The starting design was a 94-residue helical minibinder, modelled with its second and third helices against a FimD/PapC C-terminal domain-containing protein from Enterobacteriaceae.

Target sequence: VLLAVKMADGGIPPMGAEVMNSEGAVIGMVGQGGQVYARISTPSGSLLVRWGKGANRRCRVPYQFDMHSPENVIYLTTTCERK

Starting design: SMLRDIILRGFAELIAAARAVLREALTVEPDEFIDRFRRYLKYLIRDSERLAREAETASEKQLRVIFGFYVIFYDDFVEFTRQYREHLARVAAQ

Folding the sequences together gives this model.
Amino acid sequence: VLLAVKMADGGIPPMGAEVMNSEGAVIGMVGQGGQVYARISTPSGSLLVRWGKGANRRCRVPYQFDMHSPENVIYLTTTCERK
Amino acid sequence: SMLRDIILRGFAELIAAARAVLREALTVEPDEFIDRFRRYLKYLIRDSERLAREAETASEKQLRVIFGFYVIFYDDFVEFTRQYREHLARVAAQ
């Protein structure tokens, strides 16, 4: 899955920010322009994007996929929310 | 197939380059940027090795997907390494 992630203020997470699933596993990294290439195994959930310690260096990306083929590349623009 | 060979060679070269840059980065005084860059390189190497293994038995459709990831990984590696070099220059000018 390809995600384009932006923060509410219009900024983007820095390159190399870790993308984690709800189990704490790193399933991707932030690339150029806030793009994330990750394998997502569930149709919905929340990802944690983290690039440092403290609440100011993380944000969360809620996601939900409708019924779709897992073999297709999916492009989404999402908002990464500070929580 | 020709696409499989391109992918395998490409990832091998990318992995070797990333390992070389990581070796250098491990000798640099760590800061927040350097720590993030080191973790990125380690992740890139591991995920590239995984994709290369998948490519060995992949169908043509799967190979096209894997090649897309290779292109993205390569472009990101080049850009983040450029930022790393720029960061080192800034620190040295201090």
């Amino acid at each position: 899955v390809l995600l384009a992630v932006k923060m509410a203020d219009g900024g983007i997470p820095p390159m190399g920010a870790e993308v984690m699933n709800s189990e704490g596993a790193v399933i991707g990294m932030v690339g150029q322009g806030g793009q994330v290439y990750a394998r997502i195994s569930t149709p919905s959930g929340s990802l944690l994007v983290r690039w440092g310690k403290g609440a100011n260096r993380r944000c969360r990306v809620p996601y939900q996929f409708d019924m779709h083929s897992p073999e297709n590349v999916i492009y989404l623009t999402t908002t990464c929310e500070r929580k | 197939s020709m696409l499989r060979d391109i992918i395998l060679r490409g990832f091998a070269e990318l992995i070797a380059a990333a390992r070389a840059v990581l070796r250098e980065a491990l000798t640099v005084e760590p800061d927040e940027f350097i720590d993030r860059f080191r973790r990125y390189l380690k992740y890139l190497i591991r995920d590239s090795e995984r994709l290369a293994r998948e490519a060995e038995t992949a169908s043509e459709k799967q190979l096209r997907v894997i090649f897309g990831f290779y292109v993205i990984f390569y472009d990101d590696f080049v850009e983040f390494t450029r930022q790393y070099r720029e960061h080192l220059a800034r620190v040295a000018a201090q």

Helix 2 ran past the target's Pro14 to Gly16 and Val26 to Met29, forming salt bridges with the target's Glu18, Arg39 and Arg57. Helix 3 lay against the target's Met15, Gly16, Gly31, Gln32 and Tyr37. All structures here were predicted, and every binding outcome was computed from them rather than measured. Each mutant was built on the current lead, initially the starting design, and compared with it. All changes were to the binder.

## Mutant 1: Phe80Pro

Phe80, in helix 3, rested on the target's Met15 and Gly16. Proline here gave a large predicted loss, and the mutant could not be placed reliably on the target. Proline removes the aromatic ring and disrupts helical hydrogen bonding; either could have been responsible.

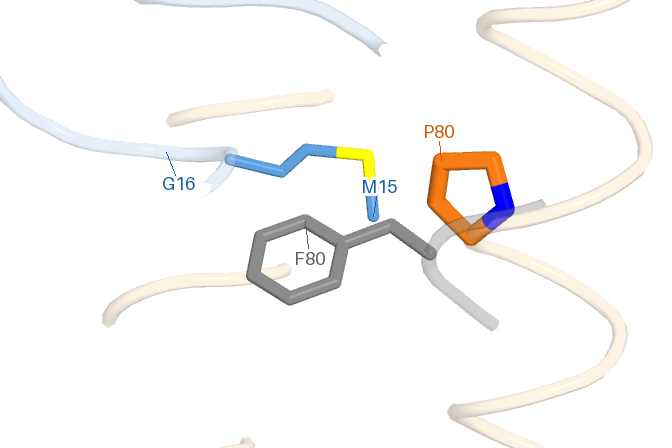
Phe80Pro beside the target's Met15 and Gly16, with the old side chain gray, the new one orange and target residues blue. The close-ups each come from a single predicted structure, whose polar contacts are dashed; the text counts only contacts that most of the models share.

## Mutant 2: Ile72Ser

Ile72, in helix 3, had no consistent contact with the target. Serine was predicted to be neutral. It settled against the target's Tyr37, but so small a side chain probably added little. The change was not kept.

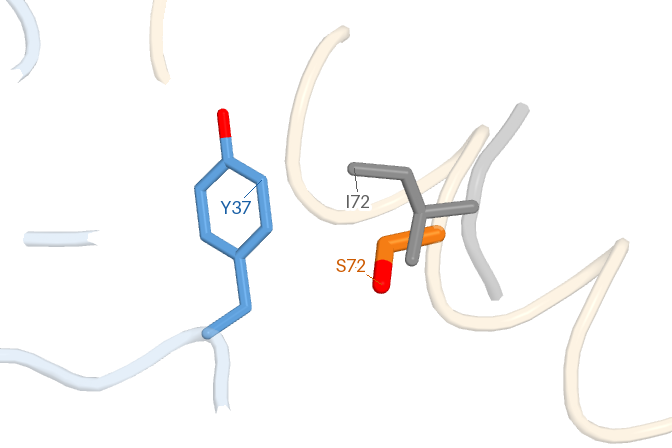
Ile72Ser with the target's Tyr37.

## Mutant 3: Arg36Lys

In helix 2, Arg36 lay over the target's Pro14 and Gly16 and hydrogen-bonded to the Met15 backbone. The lysine mutant was a poorer predicted binder, with no dependable binding pose. Since the charge was preserved, arginine's flat guanidinium group and multiple hydrogen-bond donors were probably what mattered.

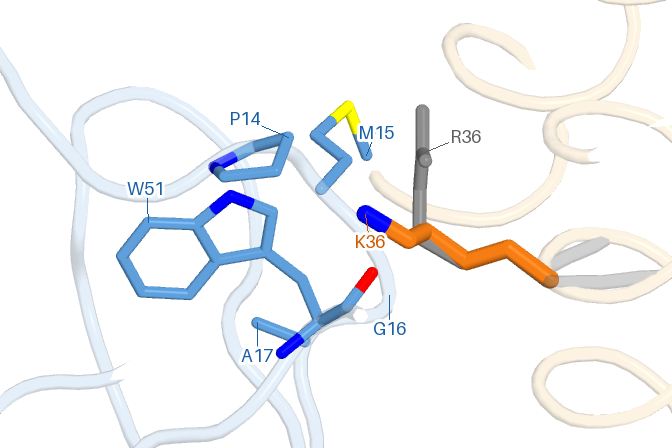
Arg36Lys, overlaid on the earlier design's pose, near the target's Pro14 to Ala17 and Trp51.

## Mutant 4: Leu51Ile

Leu51, in helix 2, only grazed the target's Arg39. Isoleucine was predicted to be tolerated, without benefit, and was not adopted. It brushed the target's Tyr37 and Arg39, while the binder's Val65 reached the target's Val73. The two similar side chains seemed interchangeable at this margin.

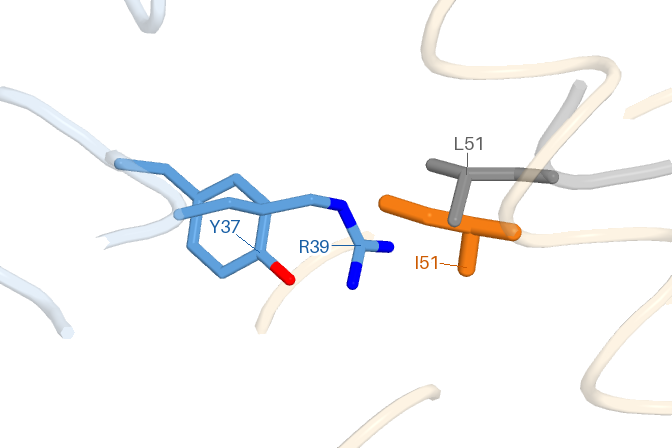
Leu51Ile with the target's Tyr37 and Arg39.

## Mutant 5: Glu32Asp

Glu32, in helix 2, formed a salt bridge with the target's Arg57. Shortening it to aspartate left predicted binding about the same, and glutamate stayed. Asp32 made no lasting target contact, suggesting that this bridge contributed little.

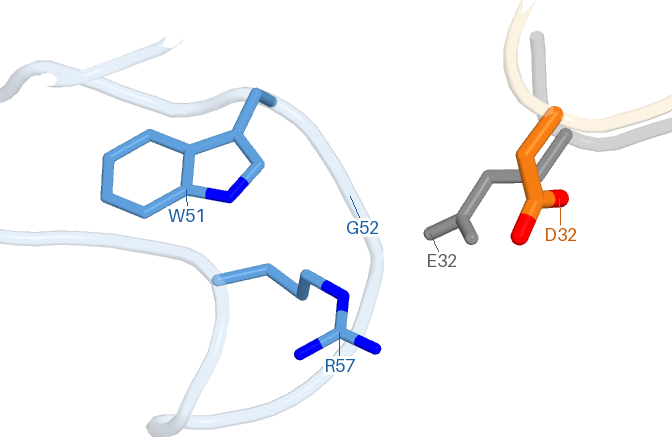
Glu32Asp near the target's Trp51, Gly52 and Arg57.

## Mutant 6: Ile72Asp

Aspartate replaced Ile72, which had no regular partner on the target. This was predicted to be neutral and was not retained. Asp72 hydrogen-bonded to the target's Tyr37, a gain perhaps offset by the cost of drawing a charged group away from water.

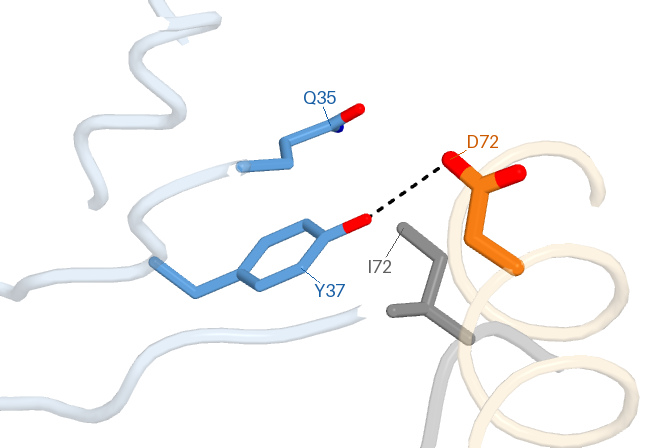
Ile72Asp beside the target's Gln35 and Tyr37.

## Mutant 7: Phe69Ile

Phe69, in helix 3, leaned on the target's Tyr37. Isoleucine produced a predicted gain, and this mutant became the current lead. Ile69 kept the Tyr37 contact, and the binder's Val65 now met the target's Val73. The smaller side chain may have let helix 3 sit more snugly, although the Val65 contact had also appeared in mutant 4 without benefit.

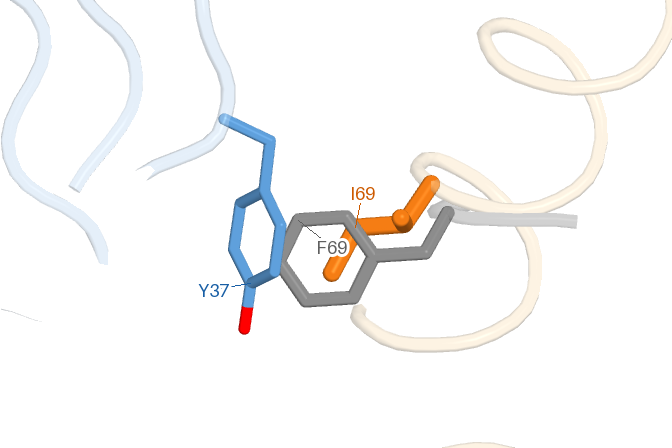
Phe69Ile with the target's Tyr37.

## Mutant 8: Ile72Asp

In the current lead, Ile72 now packed against the target's Leu2. Changing it to aspartate was predicted to be deleterious. Asp72 lay against the target's Tyr37 and hydrogen-bonded to it, but the Leu2 contact disappeared, as did one between the binder's Phe73 and that tyrosine. Unlike in mutant 6, the change displaced hydrophobic packing, which may explain the different result.

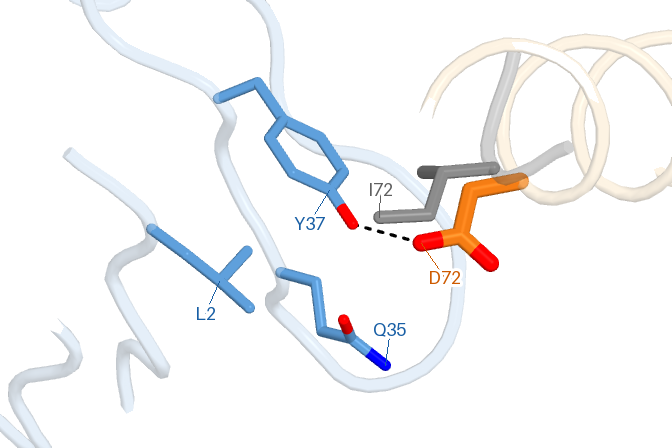
Ile72Asp among the target's Leu2, Gln35 and Tyr37.

## Mutant 9: Asp76Tyr

Asp76, in helix 3, sat against the target's Met15 and Gly31 and made hydrogen bonds to Gln32, including its backbone. Tyrosine was predicted to be severely damaging, and no trustworthy pose emerged. The bulky ring probably neither fitted this spot nor replaced the carboxylate's hydrogen bonds.

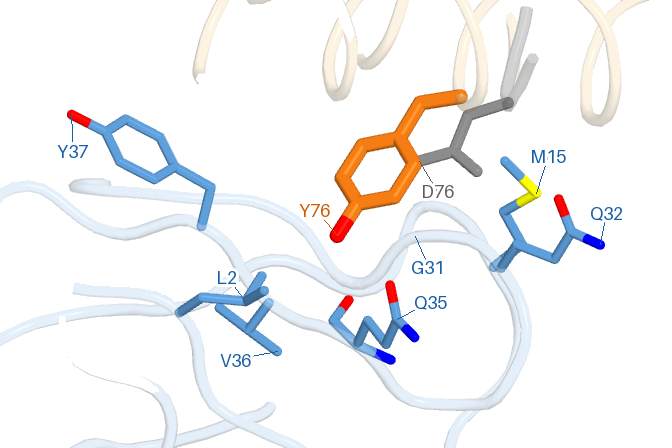
Asp76Tyr surrounded by the target's Leu2, Met15, Gly31, Gln32 and Gln35 to Tyr37.

## Mutant 10: Phe80Ser

Serine replaced the Phe80 ring that covered the target's Met15 and Gly16. The result was a far poorer predicted binder. Ser80 hydrogen-bonded to the target's Gln32, and the binder's Phe33 and Phe37 picked up contacts with Met15. However, the binder's Arg36 and Tyr40 came off Gly16, and its Tyr43 lost a hydrogen bond to the target's Ile27 backbone. Serine suits a helix better than proline, so the missing ring was the likely cause.

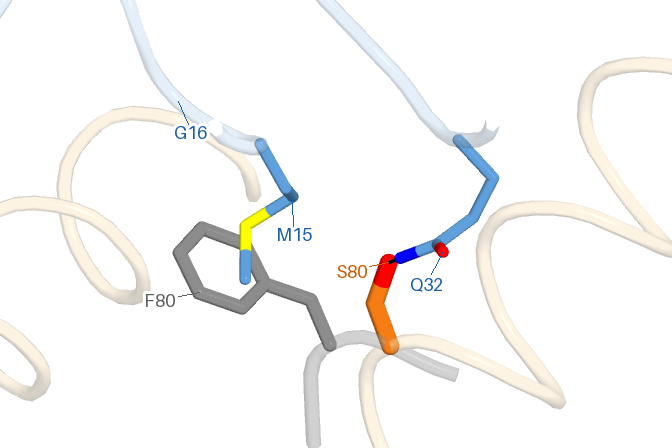
Phe80Ser with the target's Met15, Gly16 and Gln32.

## Mutant 11: Asp47Glu, Phe67Tyr and Ile72Asp

Asp47, in helix 2, just reached the target's Tyr37. In helix 3, Phe67 had no stable target contact and Ile72 rested on the target's Leu2. Together the changes were predicted to be beneficial, and all three entered the current lead.

Glu47 formed a salt bridge with the target's Arg39, Tyr67 remained out of contact, and Asp72 packed against and hydrogen-bonded to the target's Tyr37. The binder's Tyr43 lost its contact with Val26 and its hydrogen bonds to the Ile27 and Gly28 backbone. Glutamate's longer reach is a plausible explanation, given that Ile72Asp alone had been a predicted loss, but neither Asp47Glu nor Phe67Tyr was tested separately.

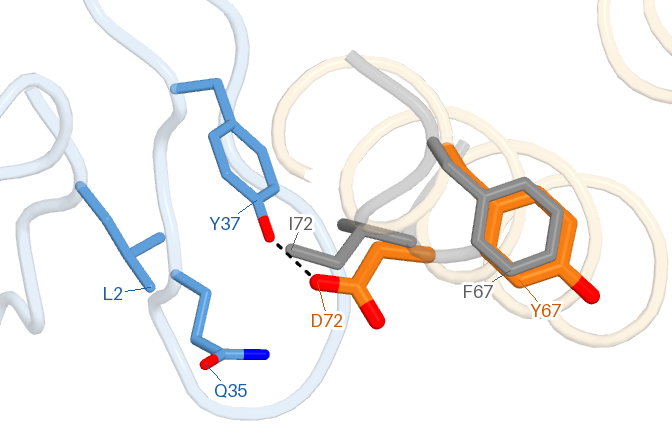
Ile72Asp and Phe67Tyr, shown with the target's Leu2, Gln35 and Tyr37.

## Mutant 12: Gly68Tyr

Gly68, in helix 3, made only glancing contact with the target's Tyr37. Tyrosine brought a predicted loss. The ring made no more of that contact than glycine had, while the binder's Tyr40 gained one with the target's Met29. These contacts did not explain the result.

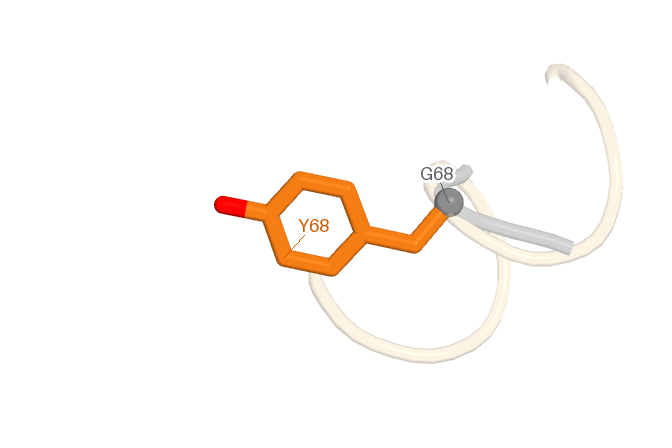
Gly68Tyr, with no target residue close enough to be drawn.

## Mutant 13: Arg50Ile

Arg50, in helix 2, pressed against the target's Arg39, putting two positive charges together. Isoleucine was predicted to be advantageous and was carried into the current lead. Ile50 hardly touched that arginine, so the benefit probably came from removing repulsion beside the salt bridges made by the binder's Glu47 and Glu54.

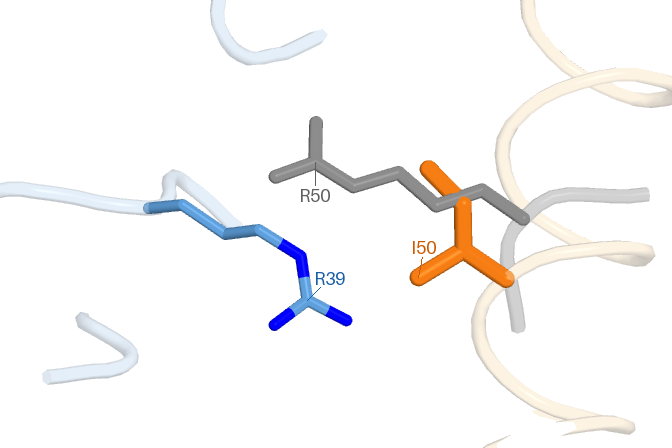
Arg50Ile beside the target's Arg39.

## Mutant 14: Glu54Gln

Glu54, in helix 2, was paired with the target's Arg39. Glutamine made the design a poorer predicted binder. The salt bridge gave way to a faint contact, and because the two side chains are nearly the same size, the lost charge was the likely reason.

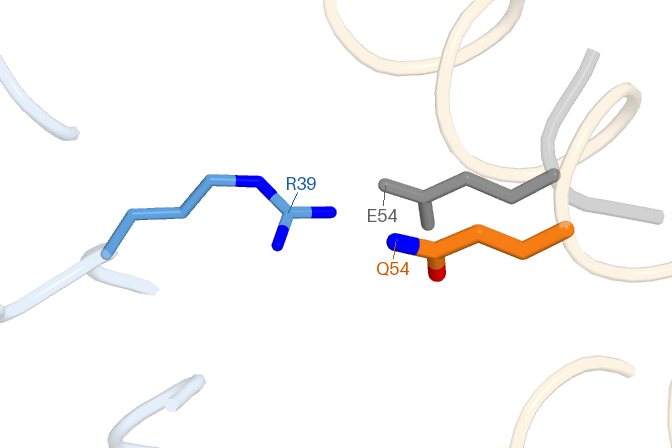
Glu54Gln beside the target's Arg39.

## Mutant 15: Glu47Gln, Glu79Gln and Phe80Ile

Glu47 bridged to the target's Arg39, Glu79 in helix 3 lay against its Gln32, and Phe80 covered its Met15 and Gly16. The combination was predicted to be strongly deleterious.

Gln47 lost the salt bridge, Gln79 kept its contact, and Ile80 reached Met15 but not Gly16. The binder's Asp75 and Asp76 each lost a hydrogen bond to Gln32, while its Tyr43 gained one to the target's Tyr37 backbone. Losing either the charge at 47 or the ring at 80 would fit earlier results, but their shares could not be separated.

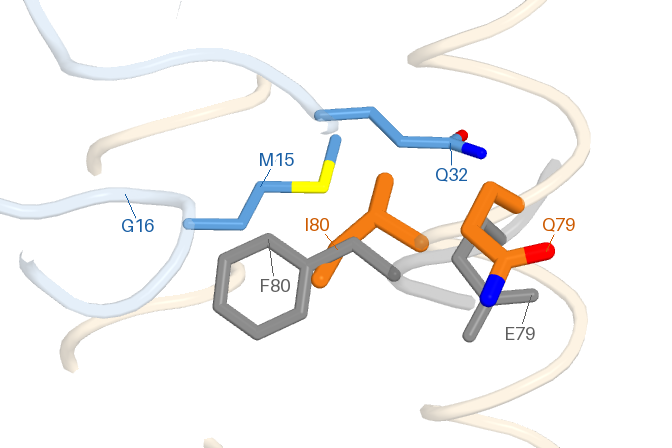
Phe80Ile and Glu79Gln with the target's Met15, Gly16 and Gln32.

## Mutant 16: Arg39Leu

The binder's own Arg39, in helix 2, formed a salt bridge with the target's Glu18. A large predicted loss followed its change to leucine. Leu39 packed against the target's Met29, but the bridge was gone, along with the hydrogen bond from the binder's Arg36 to the Met15 backbone. The charge pair may have helped hold this stretch of helix in place.

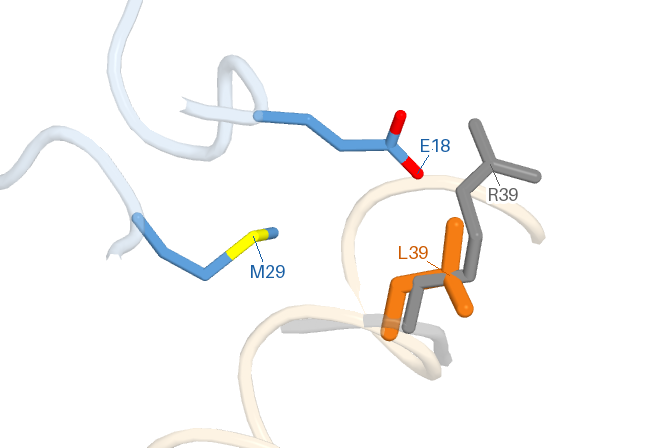
Arg39Leu with the target's Glu18 and Met29.

## Mutant 17: Glu32Gly, Leu51Glu and Glu79Lys

Glu32 was paired with the target's Arg57, Leu51 skimmed its Arg39, and Glu79 rested on its Gln32. This mutant was a much poorer predicted binder and had no reliable pose. Glycine can weaken a helix, Glu51 replaced a hydrophobic side chain with a charged one, and Lys79 reversed a charge at the interface. Any could have contributed, though mutant 5 argued against the Arg57 bridge itself being decisive.

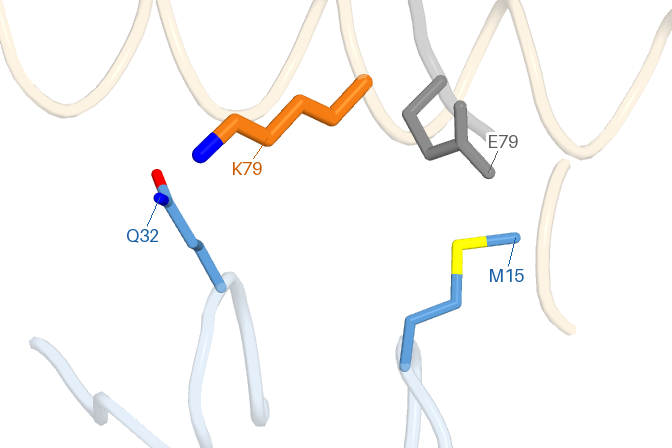
Glu79Lys near the target's Met15 and Gln32.

## Mutant 18: Ala20Lys

Ala20, in helix 1, had no persistent target contact. Lysine was predicted to be neutral and was not kept. It also made no contact, as expected for a position away from the interface.

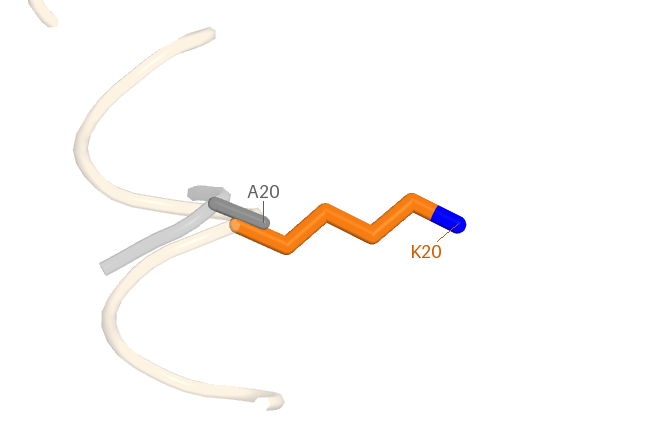
Ala20Lys, with no target residue near enough to be shown.

## The final design

The best design was mutant 13, carrying Asp47Glu, Arg50Ile, Phe67Tyr, Phe69Ile and Ile72Asp. It was a far better predicted binder than the starting design, with a confidently modelled interface.

Final design: SMLRDIILRGFAELIAAARAVLREALTVEPDEFIDRFRRYLKYLIRESEILAREAETASEKQLRVIYGIYVDFYDDFVEFTRQYREHLARVAAQ

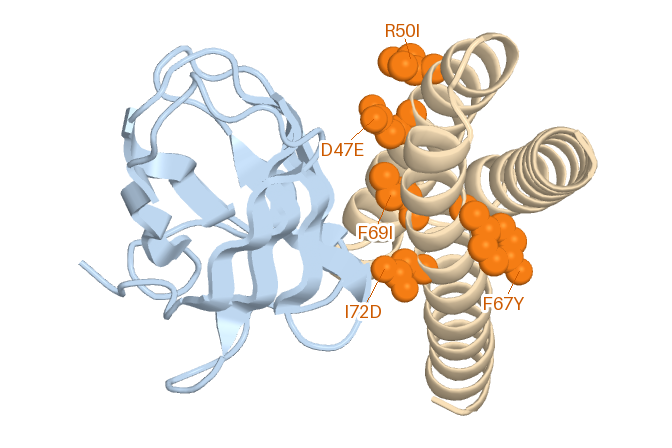
The final complex, with the target pale blue, the binder pale orange and side chains that differ from the start as orange spheres.

## What the predictions favor

On helix 3, the predictions favored phenylalanine at 80 to cover the target's Met15 and Gly16, and a compact hydrogen-bond acceptor, aspartate, at 76 facing Gln32. Proline or serine at 80 and tyrosine at 76 brought large predicted losses. Isoleucine was preferred to phenylalanine at 69, against the target's Leu2 and Tyr37, and glycine to tyrosine at 68. Position 72 depended on its neighbours, and its hydrogen bond to Tyr37 gave no predicted gain alone.

On helix 2, they favored arginine at 36, where even lysine fell short against the target's Pro14 to Gly16, and arginine at 39 opposite Glu18. The target's Arg39 was best met by glutamate at 54, probably also at 47, and an uncharged residue at 50. Neutralizing these salt bridges or placing a positive charge beside the target's Arg39 is expected to weaken binding, whereas conservative changes at binder positions 32 and 51 were predicted to be tolerated.